Minibinder design against a Synechococcus DUF305 protein

One glutamate stands out in the binding site on the target, a DUF305 domain-containing protein from an unclassified Synechococcus. Aliphatic, aromatic and charged side chains of the starting binder all converge on it, beside a largely nonpolar helical surface. The structures here are models, and every effect on binding comes from calculation rather than experiment.

Target sequence, possibly one domain of the protein: MTRVMLHHEGAVSMATEALQKSRRREIRQLARAIGVAQSQEIKQMQDWRLSWYPLAPQEPVMWHEEMGHQMAMTPEMISAMRMDTDLGAADPEFDLRFLQAMIQHHEGALVMAREALEKSKCPEIRQLATAIVTTQQAEIEQMRAWQKRWYPR

Starting binder: DDEEINEKLIDFYEEILNQMESILRKRARRRGSASSEEKSLLKGVKKLKKMIKEFRSSEGDSSRRSRLVLVAMVQVKDLFWAVVALFN

Predicted structure:
């Protein structure tokens, strides 16, 4: 869940930037939806994590195989897991950079969903993960349609 | 074109939410009652199904429909990960 939470926070960071810099209603609406959902969902995920794993570390950590214990994640590792980028200036191509970053971010979410599909022993969770993968592919299609419409070459 | 993709996505989200509800209710039924986690997740499912109903009743308001799809895009996935976490 740490990787999923960091990935989620990366989307929030890009959405915050889009609210400051984008003029397109569709992009601003997406960014607001991410921001509203994320403040509620981050708190909910933190509450669920504490309820289910009260002894788990609260800081991002990962297992270090050679040292045989958990280590705090470096800022660089955290940034890589968030899968976000600085989207630059509020210029006419800001929304292109946002769409490209969000498509890439979705591709990272696909990797995580496919891992859940492979690792789950519960058939219902596997079926649900399959549906999520299919839906994320359709979401990427929508973002590419916006990119093609707004930035045709 | 965008409307066709949005309708397709809403259909996917509704199917996913139905599967989540079935999984959560089956788990609660096995235990004889829903846990606080299952109740919270089922509440989230109900909220998102209400948004899907709002999408379907707002034909002609493309801005509102696009906003609803985008909220669902984010929140359905957050519920999915919470459900996965519940099952380990």
């Amino acid at each position: 869940m740490t990787r999923v939470m960091l990935h989620h926070e990366g989307a929030v960071s890009m959405a915050t930037e889009a609210l400051q810099k984008s003029r397109r209603r569709e992009i601003r609406q997406l960014a607001r939806a991410i921001g509203v959902a994320q403040s509620q969902e981050i708190k909910q995920m933190q509450d669920w994590r504490l309820s289910w794993y009260p002894l788990a570390p609260q800081e991002p950590v990962m297992w270090h195989e050679e040292m045989g214990h958990q280590m705090a994640m470096t800022p660089e590792m955290i940034s890589a897991m968030r899968m976000d980028t600085d989207l630059g200036a509020a210029d006419p191509e800001f929304d292109l950079r946002f769409l490209q970053a969000m498509i890439q971010h979705h591709e990272g979410a696909l990797v995580m969903a496919r891992e859940a599909l492979e690792k789950s022993k519960c058939p219902e969770i596997r079926q649900l993960a399959t549906a999520i993968v299919t839906t994320q592919q359709a979401e990427i299609e929508q973002m590419r349609a916006w990119q093609k419409r707004w930035y045709p070459r | 074109d965008d409307e066709e993709i949005n309708e397709k996505l809403i259909d996917f989200y509704e199917e996913i939410l139905n599967q989540m509800e079935s999984i959560l209710r089956k788990r609660a039924r096995r235990r004889g009652s829903a846990s606080s986690e299952e109740k919270s997740l089922l509440k989230g499912v109900k909220k998102l199904k209400k948004m899907i109903k709002e999408f379907r009743s707002s034909e002609g308001d493309s801005s509102r429909r696009s906003r609803l799809v985008l909220v669902a895009m984010v929140q359905v996935k957050d519920l999915f990960w919470a459900v996965v976490a519940l099952f380990n």

The 88-residue binder has three helices and initially meets the target with helices 1 and 3. The glutamate is target E139. All mutations are in the binder, and each mutant is compared with the parent sequence, meaning the best design up to that point.

I5M makes predicted binding weaker. In helix 1, methionine lies against target Q142 just as isoleucine does, but binder N6 loses its hydrogen bond to Q142 and binder L9 comes away from target E139. The longer, unbranched side chain may unsettle its neighbors in this setting. The starting design remains the parent sequence.

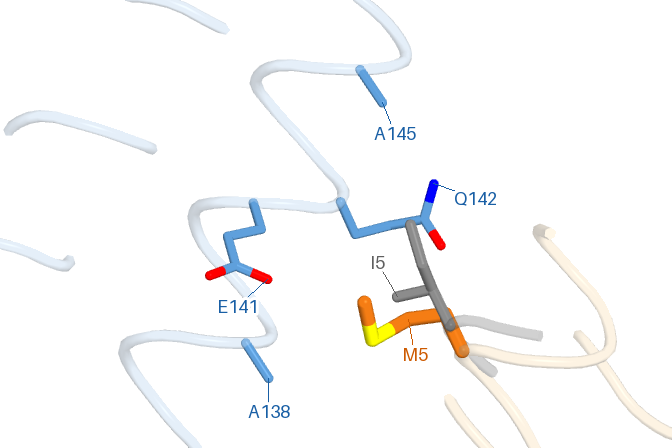
I5M near target E141 and Q142, with the old side chain in gray, the new one in orange and target residues in blue. The close-ups each come from a single predicted structure, whose polar contacts are dashed; the text follows the consensus of the predictions, so the two can differ.

F87N leaves predicted binding about the same. Near the end of helix 3, phenylalanine rests on target C122 and I125, whereas the smaller, polar asparagine reaches only I125. Contacts elsewhere are both gained and lost, including a new hydrogen bond from binder Q19 to the backbone of target L128, which may help offset the missing ring. The mutation is not kept.

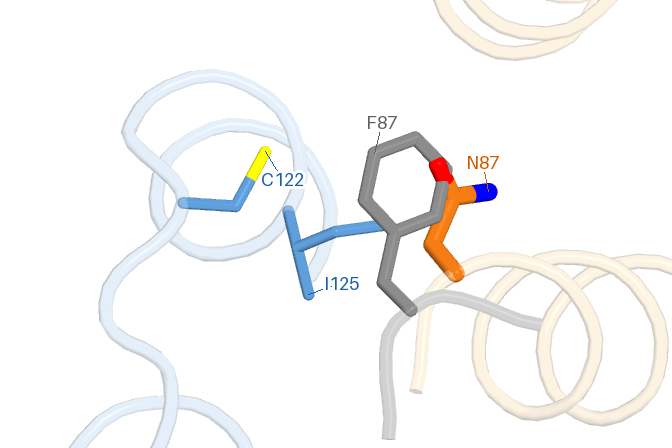
F87N beside target C122 and I125.

D2E+L41S+L86F is computed to be roughly neutral. At the start of helix 1, glutamate keeps the aspartate's salt bridge to target R149 and adds hydrogen bonds with target Q142 and W146. Binder positions 41 and 86 make no lasting contact with the target before or after, and binder S63 loses its hydrogen bond to target Q29. The additions bring no net gain, so the parent sequence stands.

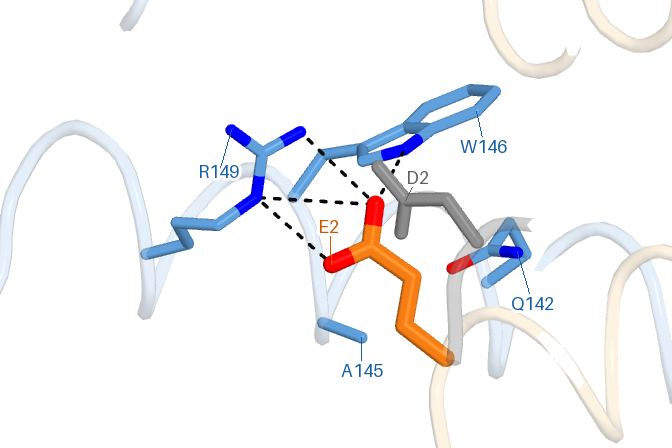
D2E with target Q142, W146 and R149.

F80Y is disfavored by the calculation, and the mutant cannot be placed on the target with confidence. The original phenylalanine in helix 3 sits against target L128, A129 and I132. A hydroxyl group could be costly among these nonpolar side chains, though without a reliable structure that is only an inference. F80 stays.

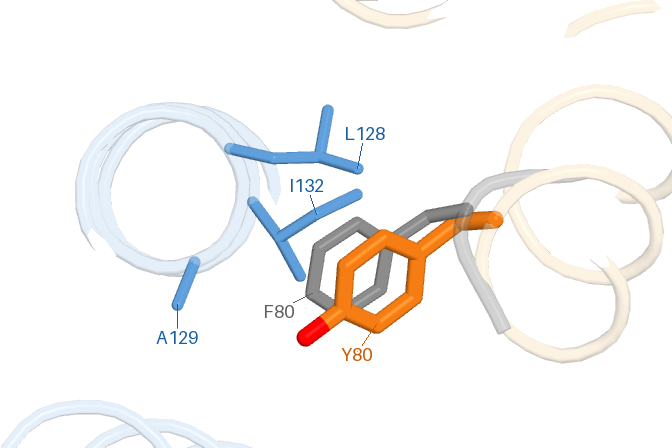
F80Y with target L128, A129 and I132.

With I16T, predicted binding is weaker, and the binder's position is again uncertain. Isoleucine in the middle of helix 1 fits among target L128, A131, I132 and T135. Threonine is also branched, but it is smaller and carries a hydroxyl, so it probably covers this hydrophobic surface less well. The parent sequence is unchanged.

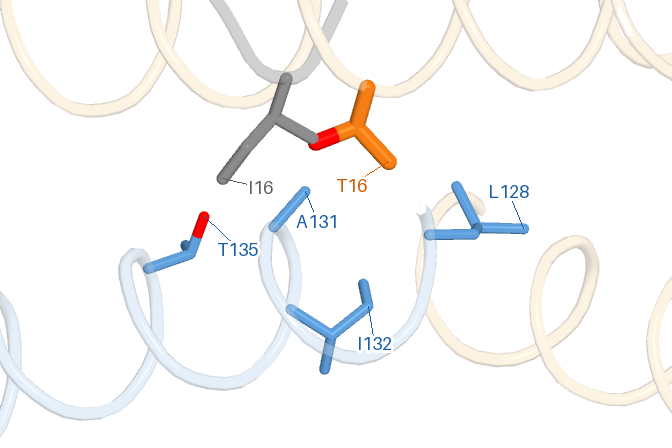
I16T among target L128, A131, I132 and T135.

D78F is predicted to stabilize the complex. The aspartate in helix 3 only grazes target H8, while phenylalanine lies against target E41, Q44, M45 and W48. Methionine, tryptophan and the methylene groups of the polar side chains offer a good surface for an aromatic ring, and removing a negative charge near E41 may also help. Although binder A85 loses touch with target M1, this mutant becomes the parent sequence.

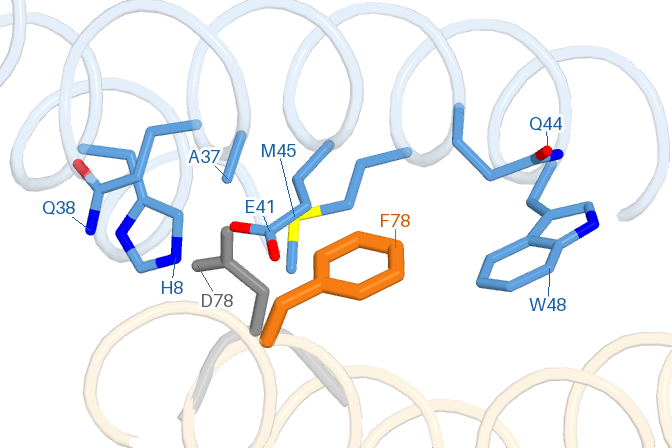
D78F with target H8, E41, Q44, M45 and W48.

For D2L+L9N+L41F, predicted binding is far weaker, and no dependable model of the complex emerges. In the parent sequence, binder D2 pairs with target R149, L9 in helix 1 touches target A138, and L41 in helix 2 now contacts target W48. The mutations remove a charge, make a hydrophobic contact polar and add bulk beside the tryptophan. Any of these could be responsible, and none is retained.

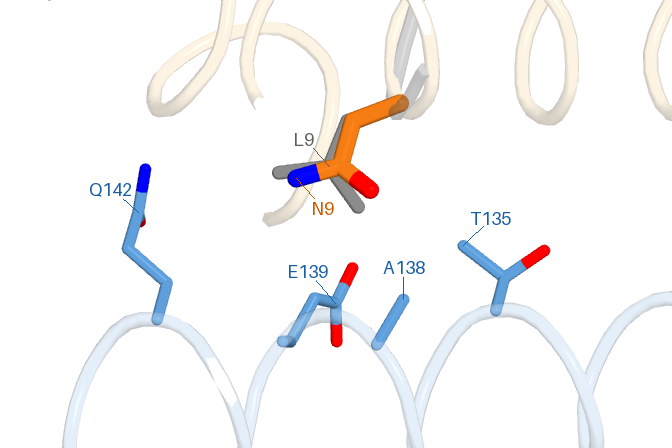
L9N, with the mutant laid onto the earlier design's pose, near target T135, A138, E139 and Q142.

K77R+F78Q+W81F, all in helix 3, is computed to be unfavorable. Arginine preserves the lysine's salt bridge to target E139 and trades contact with target Q136 for H106 and A109. Glutamine at binder position 78 turns to target H8 and Q38, abandoning the surface around M45 and W48. Phenylalanine at 81 keeps target V4 and M112 and gains A109, but loses A113 and A116. Removing the ring at 78 is a plausible cause, although this mutant cannot separate the effects. It is set aside.

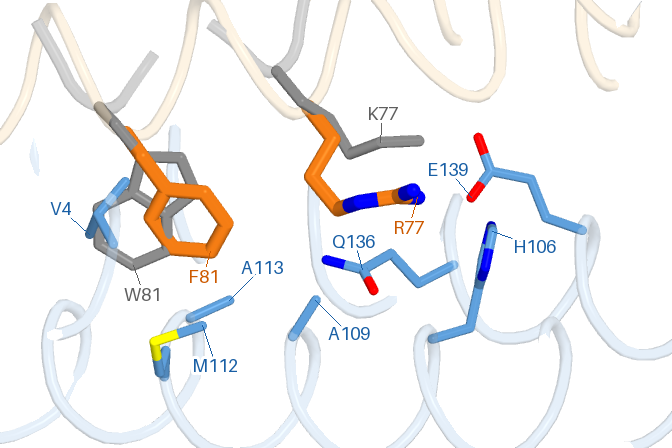
W81F and K77R with target V4, H106, M112, Q136 and E139.

W81F alone has little effect on predicted binding. The smaller ring still touches target V4 and M112, and the target residues it releases find other partners: binder F80 takes up A113 and binder V84 takes up A116. This suggests that the previous mutant suffers mainly from its other mutations or their combination. With no gain, the parent sequence keeps W81.

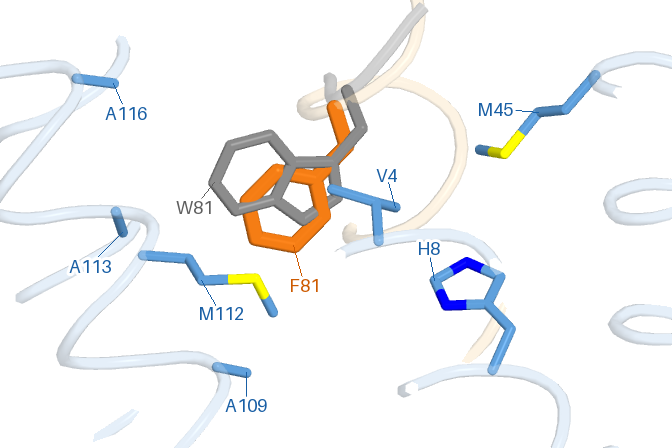
W81F with target V4, M112, A113 and A116.

The calculation favors I5M+Q19M+S33K. At binder position 19 in helix 1, glutamine touches only target Q127, while methionine extends across L128 and A131 as well. Binder M5 retains the contact with target Q142, and loop position 33 has no regular partner as either serine or lysine. Since I5M is unfavorable alone in the starting design, the wider hydrophobic contact of M19 is the likeliest explanation, but it is not tested separately. All three mutations enter the parent sequence.

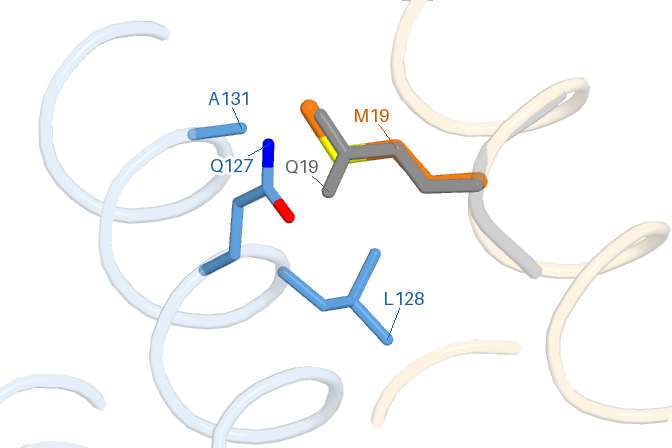
Q19M against target Q127, L128 and A131.

K77H is predicted to destabilize the complex greatly. In the current parent sequence, the lysine forms a salt bridge with target E139, hydrogen-bonds to H106 and lies along Q136. Histidine keeps Q136 and makes a hydrogen bond to E139, but both the salt bridge and the H106 bond disappear, as does the bond from binder N6 to target Q142. Being shorter and mostly uncharged, histidine is probably a poor counterpart for the glutamate. K77 is retained.

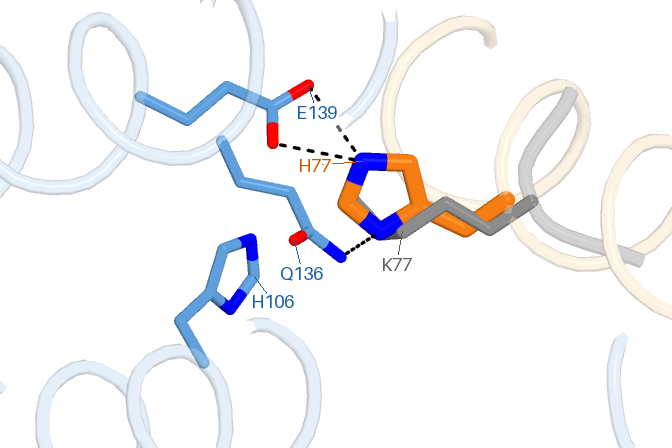
K77H with target H106, Q136 and E139.

R31K produces no clear change in predicted binding. Neither side chain at this helix 1 position makes a persistent contact with the target, and the positive charge is conserved. The one other difference, binder D2 no longer sitting close to the like-charged target E26, brings no evident benefit. The mutation is dropped.

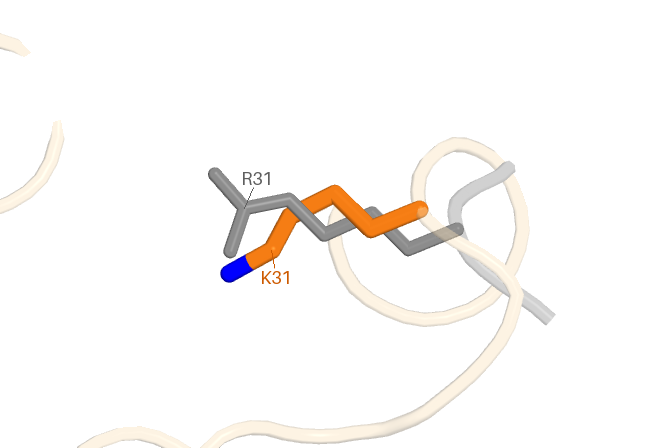
R31K, with no target residue close enough to be drawn.

With L70N, predicted binding is stronger. Leucine in helix 3 touches target Q29 and L30, and asparagine keeps only L30, with no new hydrogen bond. The contacts do not explain this result. A compact polar side chain may simply sit more comfortably near the target's glutamine. L70N is carried into the parent sequence.

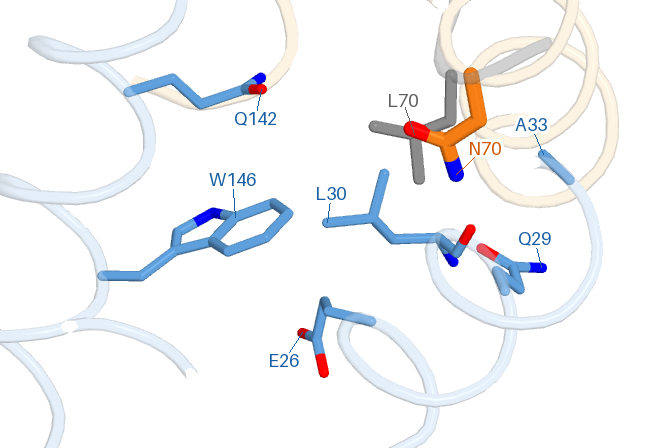
L70N near target E26, Q29, L30 and A33.

M73F+F80Y+F87W weakens predicted binding. Each of these larger helix 3 side chains keeps its predecessor's target partners: L30 and E139 for position 73, L128, A129 and I132 for 80, and C122 and I125 for 87. Binder F73 also reaches target H106, while binder K77 loses its hydrogen bond there, perhaps through crowding. Binder S63 and W81 lose target Q29 and A116, respectively. Tyrosine can evidently be modelled at 80, but its earlier result makes it a suspect too. None of the mutations is adopted.

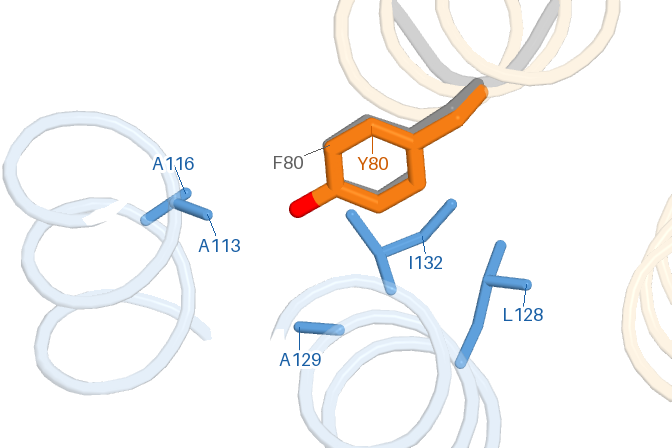
F80Y with target A116, L128, A129 and I132.

S63D is neither favored nor disfavored by the calculation. Aspartate in helix 3 keeps the serine's hydrogen bond to target Q29 and adds a salt bridge to target R25. An ion pair at the edge of an interface competes with water, which may be why it adds so little. The parent sequence keeps serine.

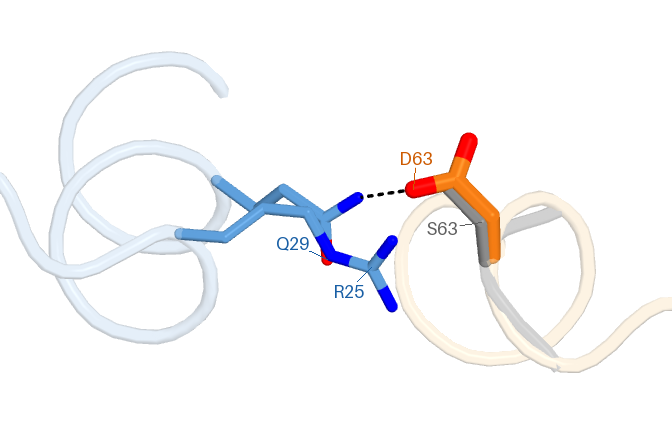
S63D with target R25 and Q29.

Predicted binding is essentially unchanged by E37L. The glutamate in helix 2 lies against target W48 and hydrogen-bonds to W52, whereas leucine only brushes target S51. Nearby, binder F78 exchanges target Q44 for H8. The glutamate's contacts appear dispensable, but leucine offers no advantage and is not kept.

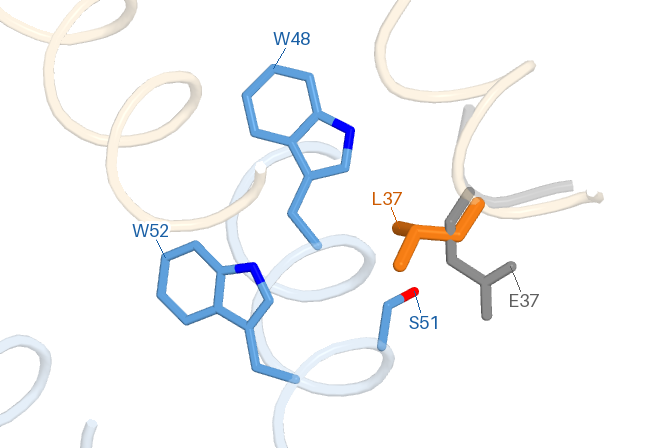
E37L near target W48, S51 and W52.

E37Q is computed to be about neutral. Glutamine hydrogen-bonds to target S51 and rests on W52, replacing the glutamate's contact with W48 and its bond to W52. As charged, neutral polar and nonpolar residues all fare alike, binder position 37 seems to contribute little. The parent sequence stays as it is.

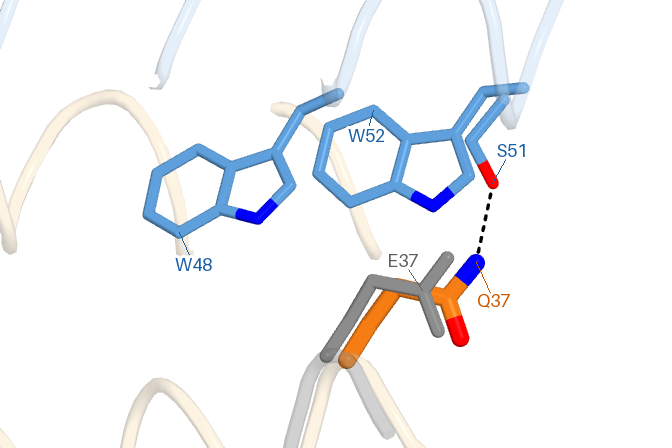
E37Q near target W48, S51 and W52.

The best design overall carries I5M+Q19M+S33K+L70N+D78F. Its predicted binding is far stronger than that of the starting binder, and its interface is modelled with confidence.

Final binder: DDEEMNEKLIDFYEEILNMMESILRKRARRRGKASSEEKSLLKGVKKLKKMIKEFRSSEGDSSRRSRLVNVAMVQVKFLFWAVVALFN

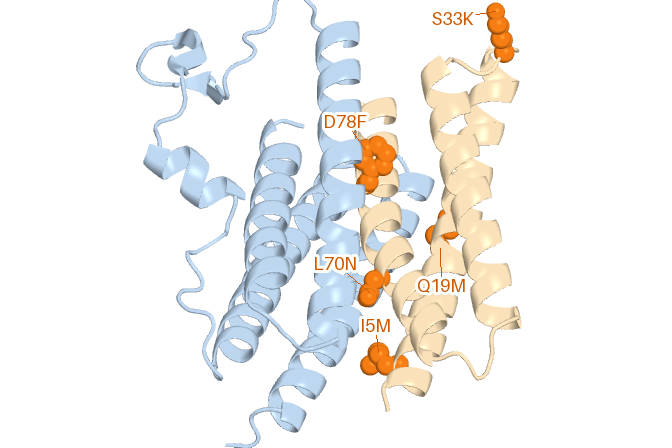
The whole final complex, with the target in pale blue, the binder in pale orange and the side chains that differ from the start as orange spheres.

The predictions favor a binder that covers the target's nonpolar surfaces while supplying a long, positively charged partner for target E139. Lysine at binder position 77 fills that role. Arginine also forms the salt bridge, but appears only in an unfavorable combination. Around target L128, A131 and I132, the calculation prefers isoleucine at binder position 16 and phenylalanine at 80, and probably methionine at 19. Phenylalanine at 78 extends the interface onto target M45 and W48, and asparagine is preferred to leucine at 70, beside target L30.

The substitutions to avoid, by these predictions, are histidine at binder position 77, threonine at 16 and tyrosine at 80. Changing binder D2, L9 and L41 together to leucine, asparagine and phenylalanine is also strongly disfavored, as is, to a lesser degree, enlarging 73, 80 and 87 at once. There is more freedom at binder position 81, where either tryptophan or phenylalanine serves, and at 31, 37, 63 and 87, where the single mutations tried leave predicted binding much the same. An extra polar contact at the rim, such as the salt bridge to target R25, earns little on its own.